Researcher: The target is a TlpA family protein disulfide reductase from Gracilimonas.

Target sequence: MHRAQKEAPATDFEVTLLSGETFRLSDQKGKVVLMNIWATWCPPCREETPELEELYRKYKNEGYVTLGVSIDEQGESVVRPFMEEFDVTYPMYIDTDGTVMDKYGPTMGIPTTYIIGRKGNMRYFTVGAVTKKELEPRIKELLAEES

Starting nanobody, numbered sequentially: EVQLLESGGGLVQAGDSLRLSCAASGRTDSLGFMGWFRQAPGKEREFVAAINLKIDITYYADSVKGRFTISRDNAKNTVYLQMNSLKPEDTAIYYCAALGSSTTARSVNDIPIDYWGQGTQVTVSS

Folding the sequences together gives this model.
């Protein structure tokens, strides 16, 4: 897990989640946001998903949110069955039109995780699968900070 | 189409510093990443450093972390690799690389580089 060298504001976007709800990143100020770039065909993405879900359920009422950003070209026809199989309940967006990835650029691989602090600034990032052991201390640190 | 032009290679002694430059030309507004790979004789090309041009996040191979710094100059569409505390094992051809796709790797172990420079030789004598 890498600390962001600049704590620059995370680039804003507005998307429609798979649930039909609107998600705007700037509306999440005051919360810690974990943004996970992933795909259904990615084995390490599958490995980390249960731990991401566990963290979401544990902290969602303490000012924490997970946003999944799928790059699956096949769209919801593959993402929905995945979410059912893995019991995913956190917000999910499928970036078929490039709204998020055009602004954030390509990743060095997937999964990729960005962690945005309560003030809306980029704080941490990593490429590759993550564990609850790696993520939870960073989430708790950022949740303890004032917005 | 994008063209990448490296410069700044040379022969130096162990402990010296060297700065590589890579100037991008053409359709540079479509680039999302620029970075550096290197290839020593008889070895596979390996990742060195990269910068995400959209959000300014930098990446380093473990072997160069703390010694090398990647940076950019947006006005010139140029990225730099500052190489400090050079070692003989840093001897290689250094290639500028760029990725213009928003699509990530087709596999988790593949960095899908769209553009390569011709390379610049760095030789570090003991």
């Amino acid at each position: 897990m890498h600390r962001a060298q600049k704590e620059a504001p995370a680039t804003d976007f507005e998307v429609t989640l798979l649930s039909g709800e609107t998600f705007r990143l700037s509306d999440q100020k005051g919360k810690v946001v974990l943004m996970n770039i992933w795909a259904t065909w990615c084995p390490p993405c599958r490995e980390e998903t249960p731990e991401l879900e566990e963290l979401y359920r544990k902290y969602k009422n303490e000012g924490y949110v997970t946003l999944g950003v799928s790059i699956d070209e096949q769209g919801e026809s593959v993402v929905r069955p995945f979410m059912e199989e893995f019991d995913v309940t956190y917000p999910m967006y499928i970036d078929t039109d490039g709204t998020v990835m055009d602004k954030y650029g390509p990743t060095m691989g997937i999964p990729t995780t960005y962690i945005i602090g309560r003030k809306g600034n980029m704080r941490y990032f990593t490429v590759g699968a993550v564990t609850k052991k790696e993520l939870e201390p960073r989430i708790k640190e950022l949740l303890a900070e004032e917005s | 189409e994008v063209q990448l032009l490296e410069s700044g290679g040379g022969l130096v002694q162990a402990g010296d510093s060297l700065r590589l430059s890579c100037a991008a030309s053409g359709r540079t507004d479509s680039l999302g990443f620029m970075g550096w790979f290197r290839q020593a004789p008889g070895k596979e090309r390996e990742f060195v450093a990269a910068i995400n041009l959209k959000i300014d996040i930098t990446y380093y191979a473990d072997s160069v972390k703390g010694r090398f710094t990647i940076s950019r100059d947006n006005a010139k569409n140029t990225v730099y690799l500052q190489m400090n505390s050079l070692k003989p094992e840093d001897t290689a051809i250094y290639y500028c690389a760029a990725l213009g796709s928003s699509t990530t790797a087709r596999s988790v172990n593949d960095i899908p580089i769209d553009y390569w420079g011709q390379g610049t030789q760095v030789t570090v004598s003991s």

Modeller: All structures and binding outcomes here are computed predictions, not measurements.

Researcher: The binder's L99, in CDR3, rests against target P106. After L99Y, how well does it bind?

Modeller: About as well as before, by prediction. Tyrosine still covers target P106, suggesting either side chain serves there. Binder V108 adds packing and a backbone hydrogen bond with target M108, but the starting design remains the parent.

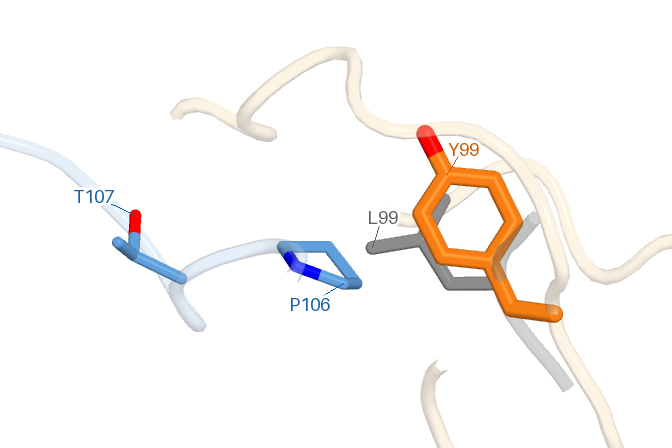
L99Y beside target P106 and T107, with the old side chain gray, the new one orange and target residues blue. In every panel, a dashed line is a polar contact in that particular model; the text counts only contacts that most of the models share.

Researcher: Binder Y59, in CDR2, lies against target M108, F125 and V127, while L99 contacts target P106 and S101 grazes it. How does Y59E/L99D/S101I affect the bound state?

Modeller: It is predicted to be greatly destabilised, with no reliable pose. Placing carboxylates against nonpolar groups probably costs hydration without offering compensating partners, though no change is isolated.

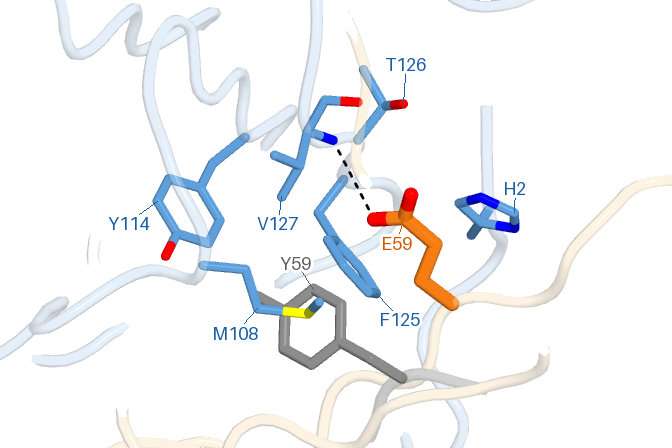
Y59E with target M108, F125 and V127.

Researcher: What's the likely effect of K54H/D56V/V108I? Binder K54 lies along target K103, Y104 and G105, D56 brushes target K6, and V108 meets target P44.

Modeller: A large predicted loss in binding. The variant has no dependable placement, so contacts cannot identify the cause.

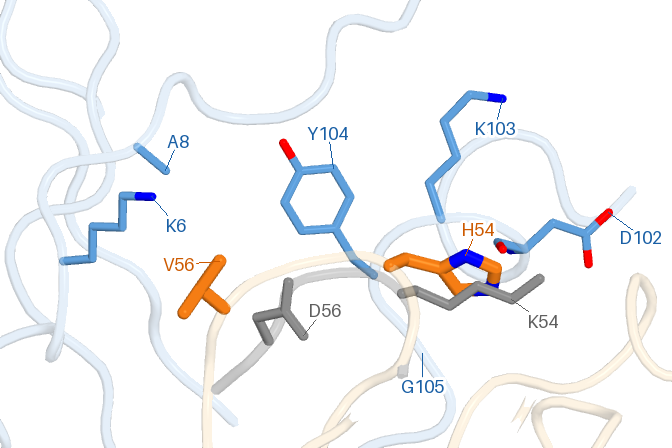
K54H/D56V near target K6, K103, Y104 and G105.

Researcher: Binder I57 sits against target Y114, M122 and F125, while G32 and R106 skim target P106 and W41, respectively. How well does G32L/I57Y/R106H bind?

Modeller: Much less well, the prediction suggests, and no clear pose emerges. Extra bulk at binder positions 32 and 57 may crowd the interface.

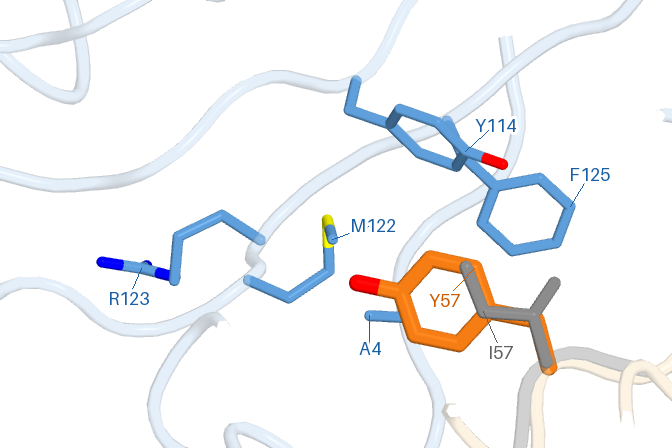
I57Y laid onto the parent's pose, near target Y114, M122 and F125.

Researcher: Y59F removes only the hydroxyl from the tyrosine contacting target M108, F125 and V127. What happens to the bound state?

Modeller: The modelled complex is strongly destabilised. Of those partners, phenylalanine keeps only F125. The hydroxyl may help position the ring, although no hydrogen bond is evident to explain so large an effect.

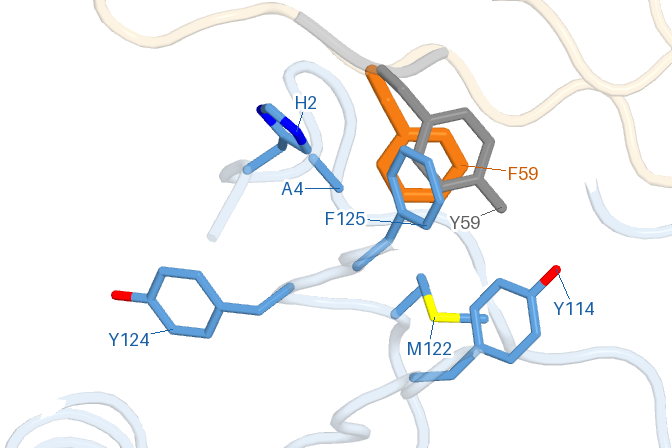
Y59F near target Y114, M122 and F125, with the parent laid onto the new pose.

Researcher: In CDR3, S102 only grazes target D102. What's the likely effect of S102R?

Modeller: A predicted gain in binding, making this the parent. Arginine also makes only marginal contact, so packing doesn't explain the gain. Its positive charge may attract the target aspartate from a distance.

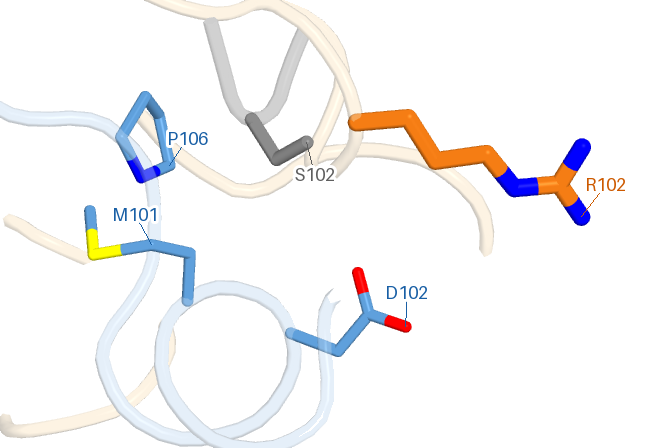
S102R beside target M101, D102 and P106.

Researcher: Binder A105 lightly touches target W41, I71, T107, G109 and I110. After A105P, how well does it bind?

Modeller: Predicted binding is about the same, so the parent stays. Proline keeps those faint contacts except G109. The loop apparently tolerates its restricted backbone without benefiting.

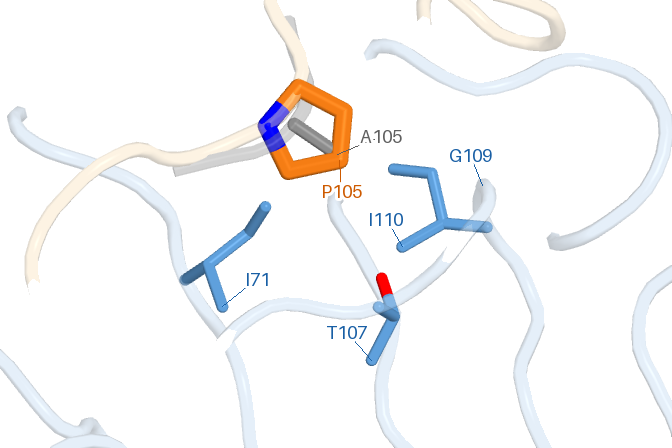
A105P among target I71, T107, G109 and I110.

Researcher: In this parent, I55 contacts target Y104 and Y114, Y59 target M108 and F125, and V108 target C42 and P44. How does I55V/Y59K/V108Q affect the bound state?

Modeller: It is computed to be severely destabilised, without a trustworthy pose. Shortening one hydrophobic side chain while making the others more polar plausibly undermines packing across the site.

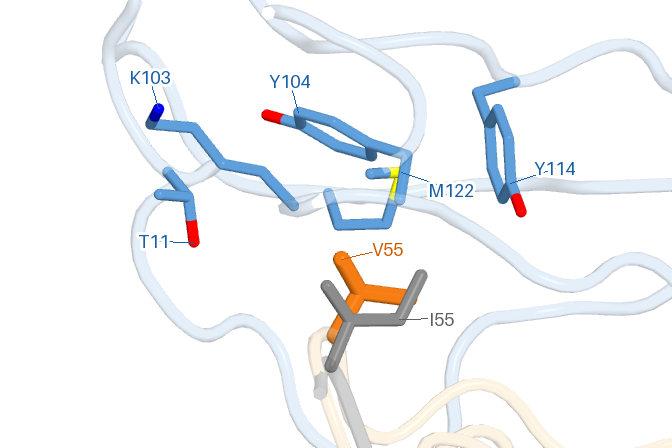
I55V near target K103, Y104 and Y114.

Researcher: What's the likely effect of R102P/V108P/I111L? Within CDR3, R102 skims target D102, V108 meets target C42 and P44, and I111 rests on target M108.

Modeller: A large loss in predicted binding. The pose shifts: binder P102 presses against target D102, while P108 and L111 both contact target M108. The prolines may reshape the loop, drawing it off target C42 and P44.

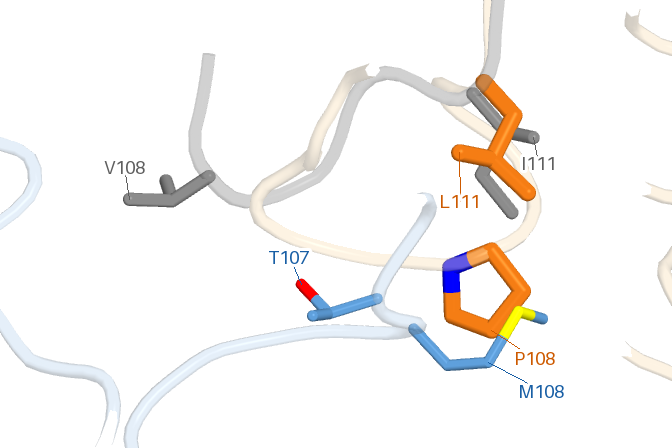
V108P/I111L near target T107 and M108, with the parent laid onto the new pose.

Researcher: Binder N52 hydrogen-bonds to the target backbone at Y104 and P106, G32 grazes that proline, and I111 contacts target M108. How well does G32I/N52E/I111P bind?

Modeller: It is expected to bind far less well, and no convincing arrangement appears. Glutamate cannot donate hydrogen bonds as asparagine does, which may matter, though the other changes could also distort their loops.

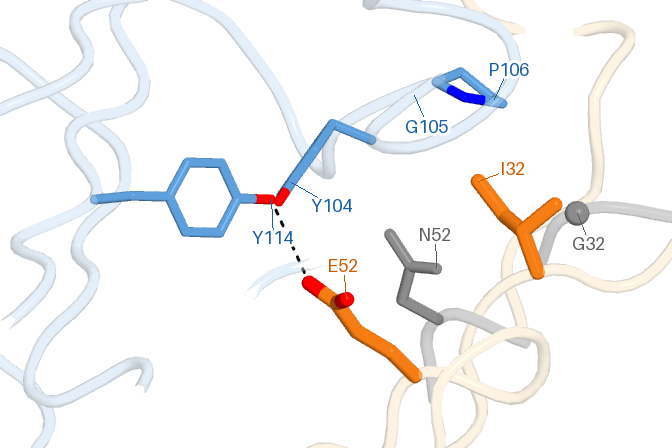
N52E/G32I beside target Y104, G105 and P106.

Researcher: What does Y59I do to the bound state, given that the tyrosine spans target M108 and F125?

Modeller: It is destabilised in the prediction. Isoleucine keeps only target F125, and binder I57 loses target Y114 and M122. Hydrophobicity alone seems insufficient to keep this part of CDR2 seated.

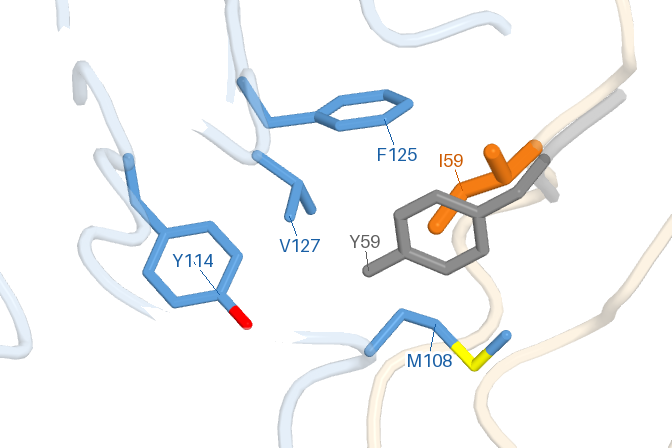
Y59I with target M108, Y114 and F125.

Researcher: Binder F33, in CDR1, and I111 both touch target M108, while A105 sits loosely by target residues including G109 and I110. What's the likely effect of F33L/A105P/I111L?

Modeller: A computed gain in binding, and this variant becomes the parent. L33 reaches target P106 and M108, P105 settles against target G109 and I110, and L111 keeps target M108. Binder R102 gains a hydrogen bond to the target's D97 backbone, while K54 loses target Y104 and G105. Since A105P alone made little difference, the leucines probably contribute, perhaps by letting CDR3 sit closer.

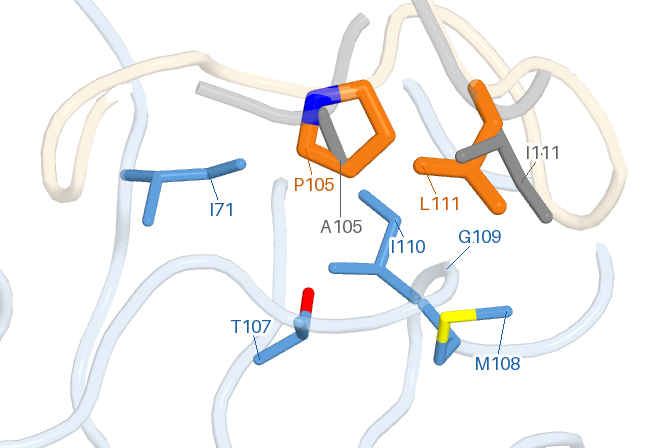
A105P/I111L near target M108, G109 and I110.

Researcher: Binder G100 brushes target P106, P105 rests on target G109 and I110, and N109 has no consistent partner. After G100R/P105A/N109D, how well does it bind?

Modeller: About as well as the parent in the prediction, so these changes aren't kept. R100 and D109 remain peripheral, and A105 meets target M108. Binder R106 gains target W41, while V108 trades target P44 for a backbone hydrogen bond with target M108. These exchanges may cancel.

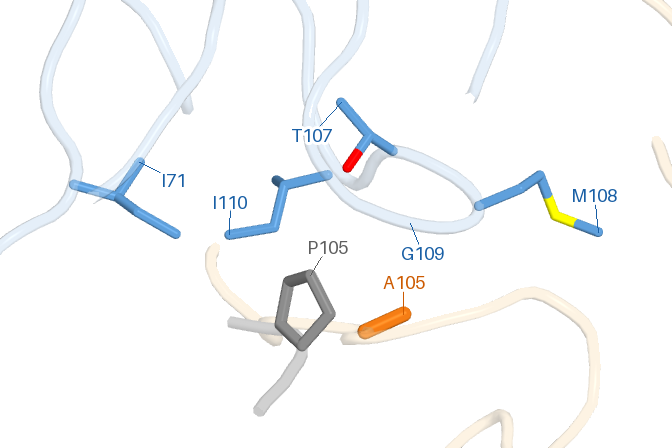
P105A beside target M108, G109 and I110.

Researcher: Binder L99 contacts target P106, G100 skims it, and T104 leans on target I71. How does L99G/G100R/T104R affect the bound state?

Modeller: It is predicted to be stabilised, and all three changes carry forward. R104 hydrogen-bonds to the target backbone at I71, D95 and T96 and lies against target E73. G99 and R100 only graze target P106, but binder P112 now covers target P106 and M108. Arginine's reach and multiple donors suit backbone carbonyls, and removing leucine may make room for P112; their contributions aren't separated.

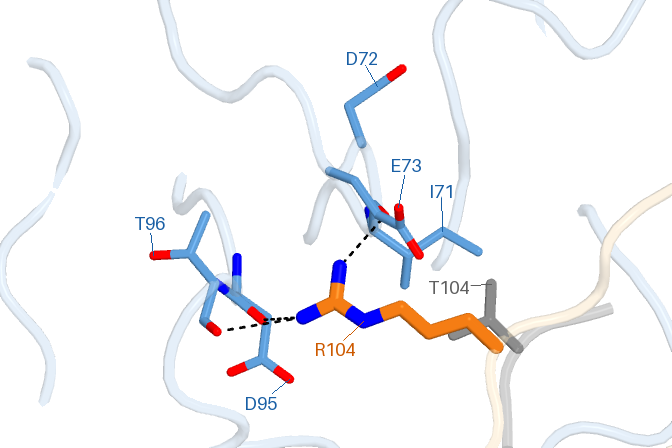
T104R with target I71, E73, D95 and T96.

Researcher: Binder R106 makes only glancing contact with target W41. What's the likely effect of R106S?

Modeller: No real change in predicted binding, so the parent stands. Serine is similarly marginal, suggesting this side chain contributes little. Binder L111 also loses its packing against target M108 without evident cost.

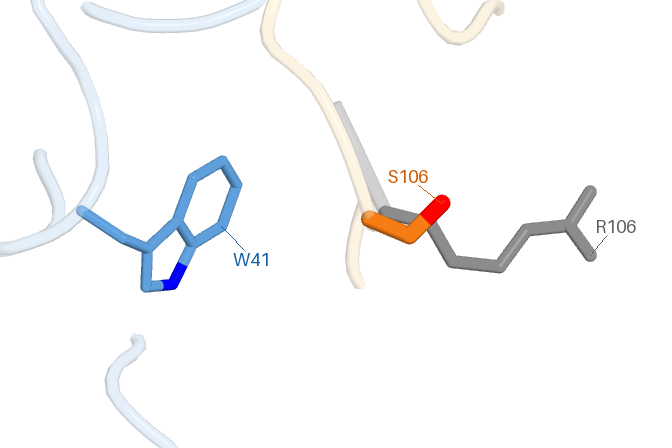
R106S beside target W41.

Researcher: Binder S101 and R102 contact target D102, with R102 forming a salt bridge and also bonding to the target's D97 backbone. R104 holds the target backbone at I71, D95 and T96. How well does S101Y/R102N/R104K bind?

Modeller: It is expected to bind about equally well, leaving the parent unchanged. Y101 lies against target D102, N102 merely brushes it, and K104 skims target E73 and D95. Binder I57 regains target M122. Either new packing compensates, or the arginines' bonds matter less than they appear to.

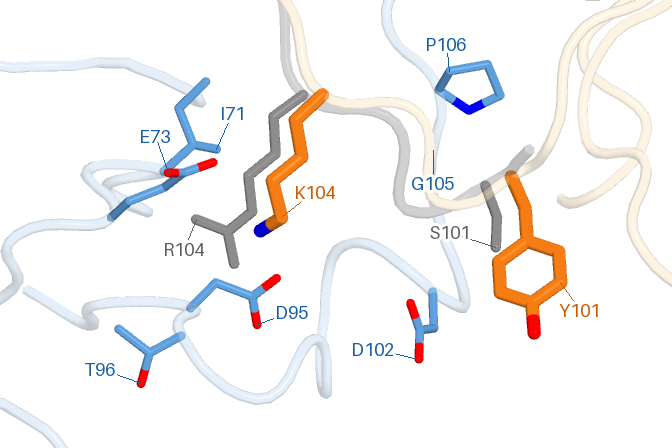
R104K/S101Y near target E73, D95 and D102.

Researcher: Binder L33 covers target P106 and M108, N52 bonds to the target backbone at Y104 and P106, and S101 meets target D102. What does L33R/N52Y/S101F do to the bound state?

Modeller: The predicted complex is greatly destabilised, with no credible pose. Burying a charge against nonpolar residues and replacing a compact amide with a bulky ring are both plausible causes.

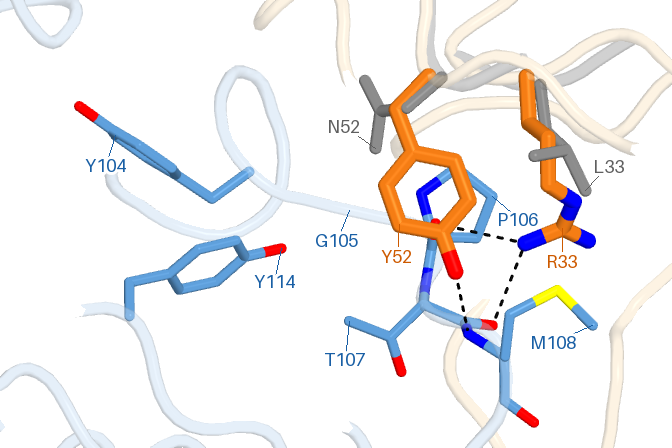
N52Y/L33R near target Y104, P106 and M108.

Researcher: Binder Y59 spans target M108 and F125, R102 engages target D97 and D102, and P112 covers target P106 and M108. What's the likely effect of Y59N/R102S/P112I?

Modeller: A large computed loss in binding. N59 keeps only target M108, S102 scarcely reaches target D102, and I112 has no lasting contact. Binder R104 gains a salt bridge with target D95 but loses its bonds to target I71 and T96. Binder K54 gains target Y104, while P105 loses target I110. Removing the tyrosine probably contributes, given the single changes there.

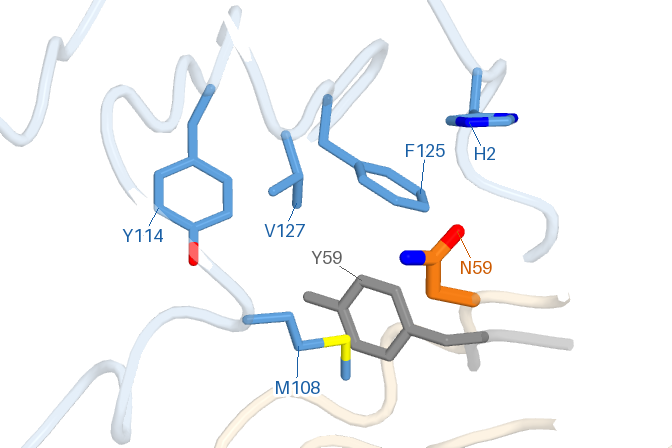
Y59N with target M108, F125 and V127.

Researcher: Which design is best overall?

Modeller: The one carrying F33L/L99G/G100R/S102R/T104R/A105P/I111L. It is predicted to bind far better than the starting nanobody, with a confidently modelled interface.

Its sequence: EVQLLESGGGLVQAGDSLRLSCAASGRTDSLGLMGWFRQAPGKEREFVAAINLKIDITYYADSVKGRFTISRDNAKNTVYLQMNSLKPEDTAIYYCAAGRSRTRPRSVNDLPIDYWGQGTQVTVSS

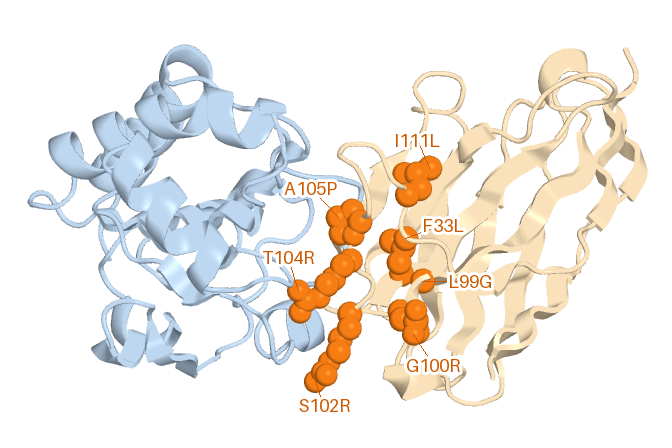
The final complex, with the target pale blue, the binder pale orange and side chains that differ from the start as orange spheres.

Researcher: What does this target want from a binder?

Modeller: The predictions favor nonpolar cover around target P106 and M108, supplied by binder L33, F47, A50, L111 and P112. Binder I55 and I57 extend that cover over target Y104, Y114 and F125, while P105 meets target I71 and I110, and V108 meets target C42 and P44. The clearest preference is tyrosine at binder position 59, where neither phenylalanine nor isoleucine substitutes.

They also favor a compact hydrogen-bonding side chain at binder position 52, and arginines at 102 and 104 facing the target's acidic residues and backbone. Only the benefit of S102R is isolated, and one variant replacing both arginines holds level.

The predictions argue against charges on the nonpolar patch, added bulk at binder positions 32 and 52, and prolines at 102, 108 and 111, though all those warnings come from combined changes.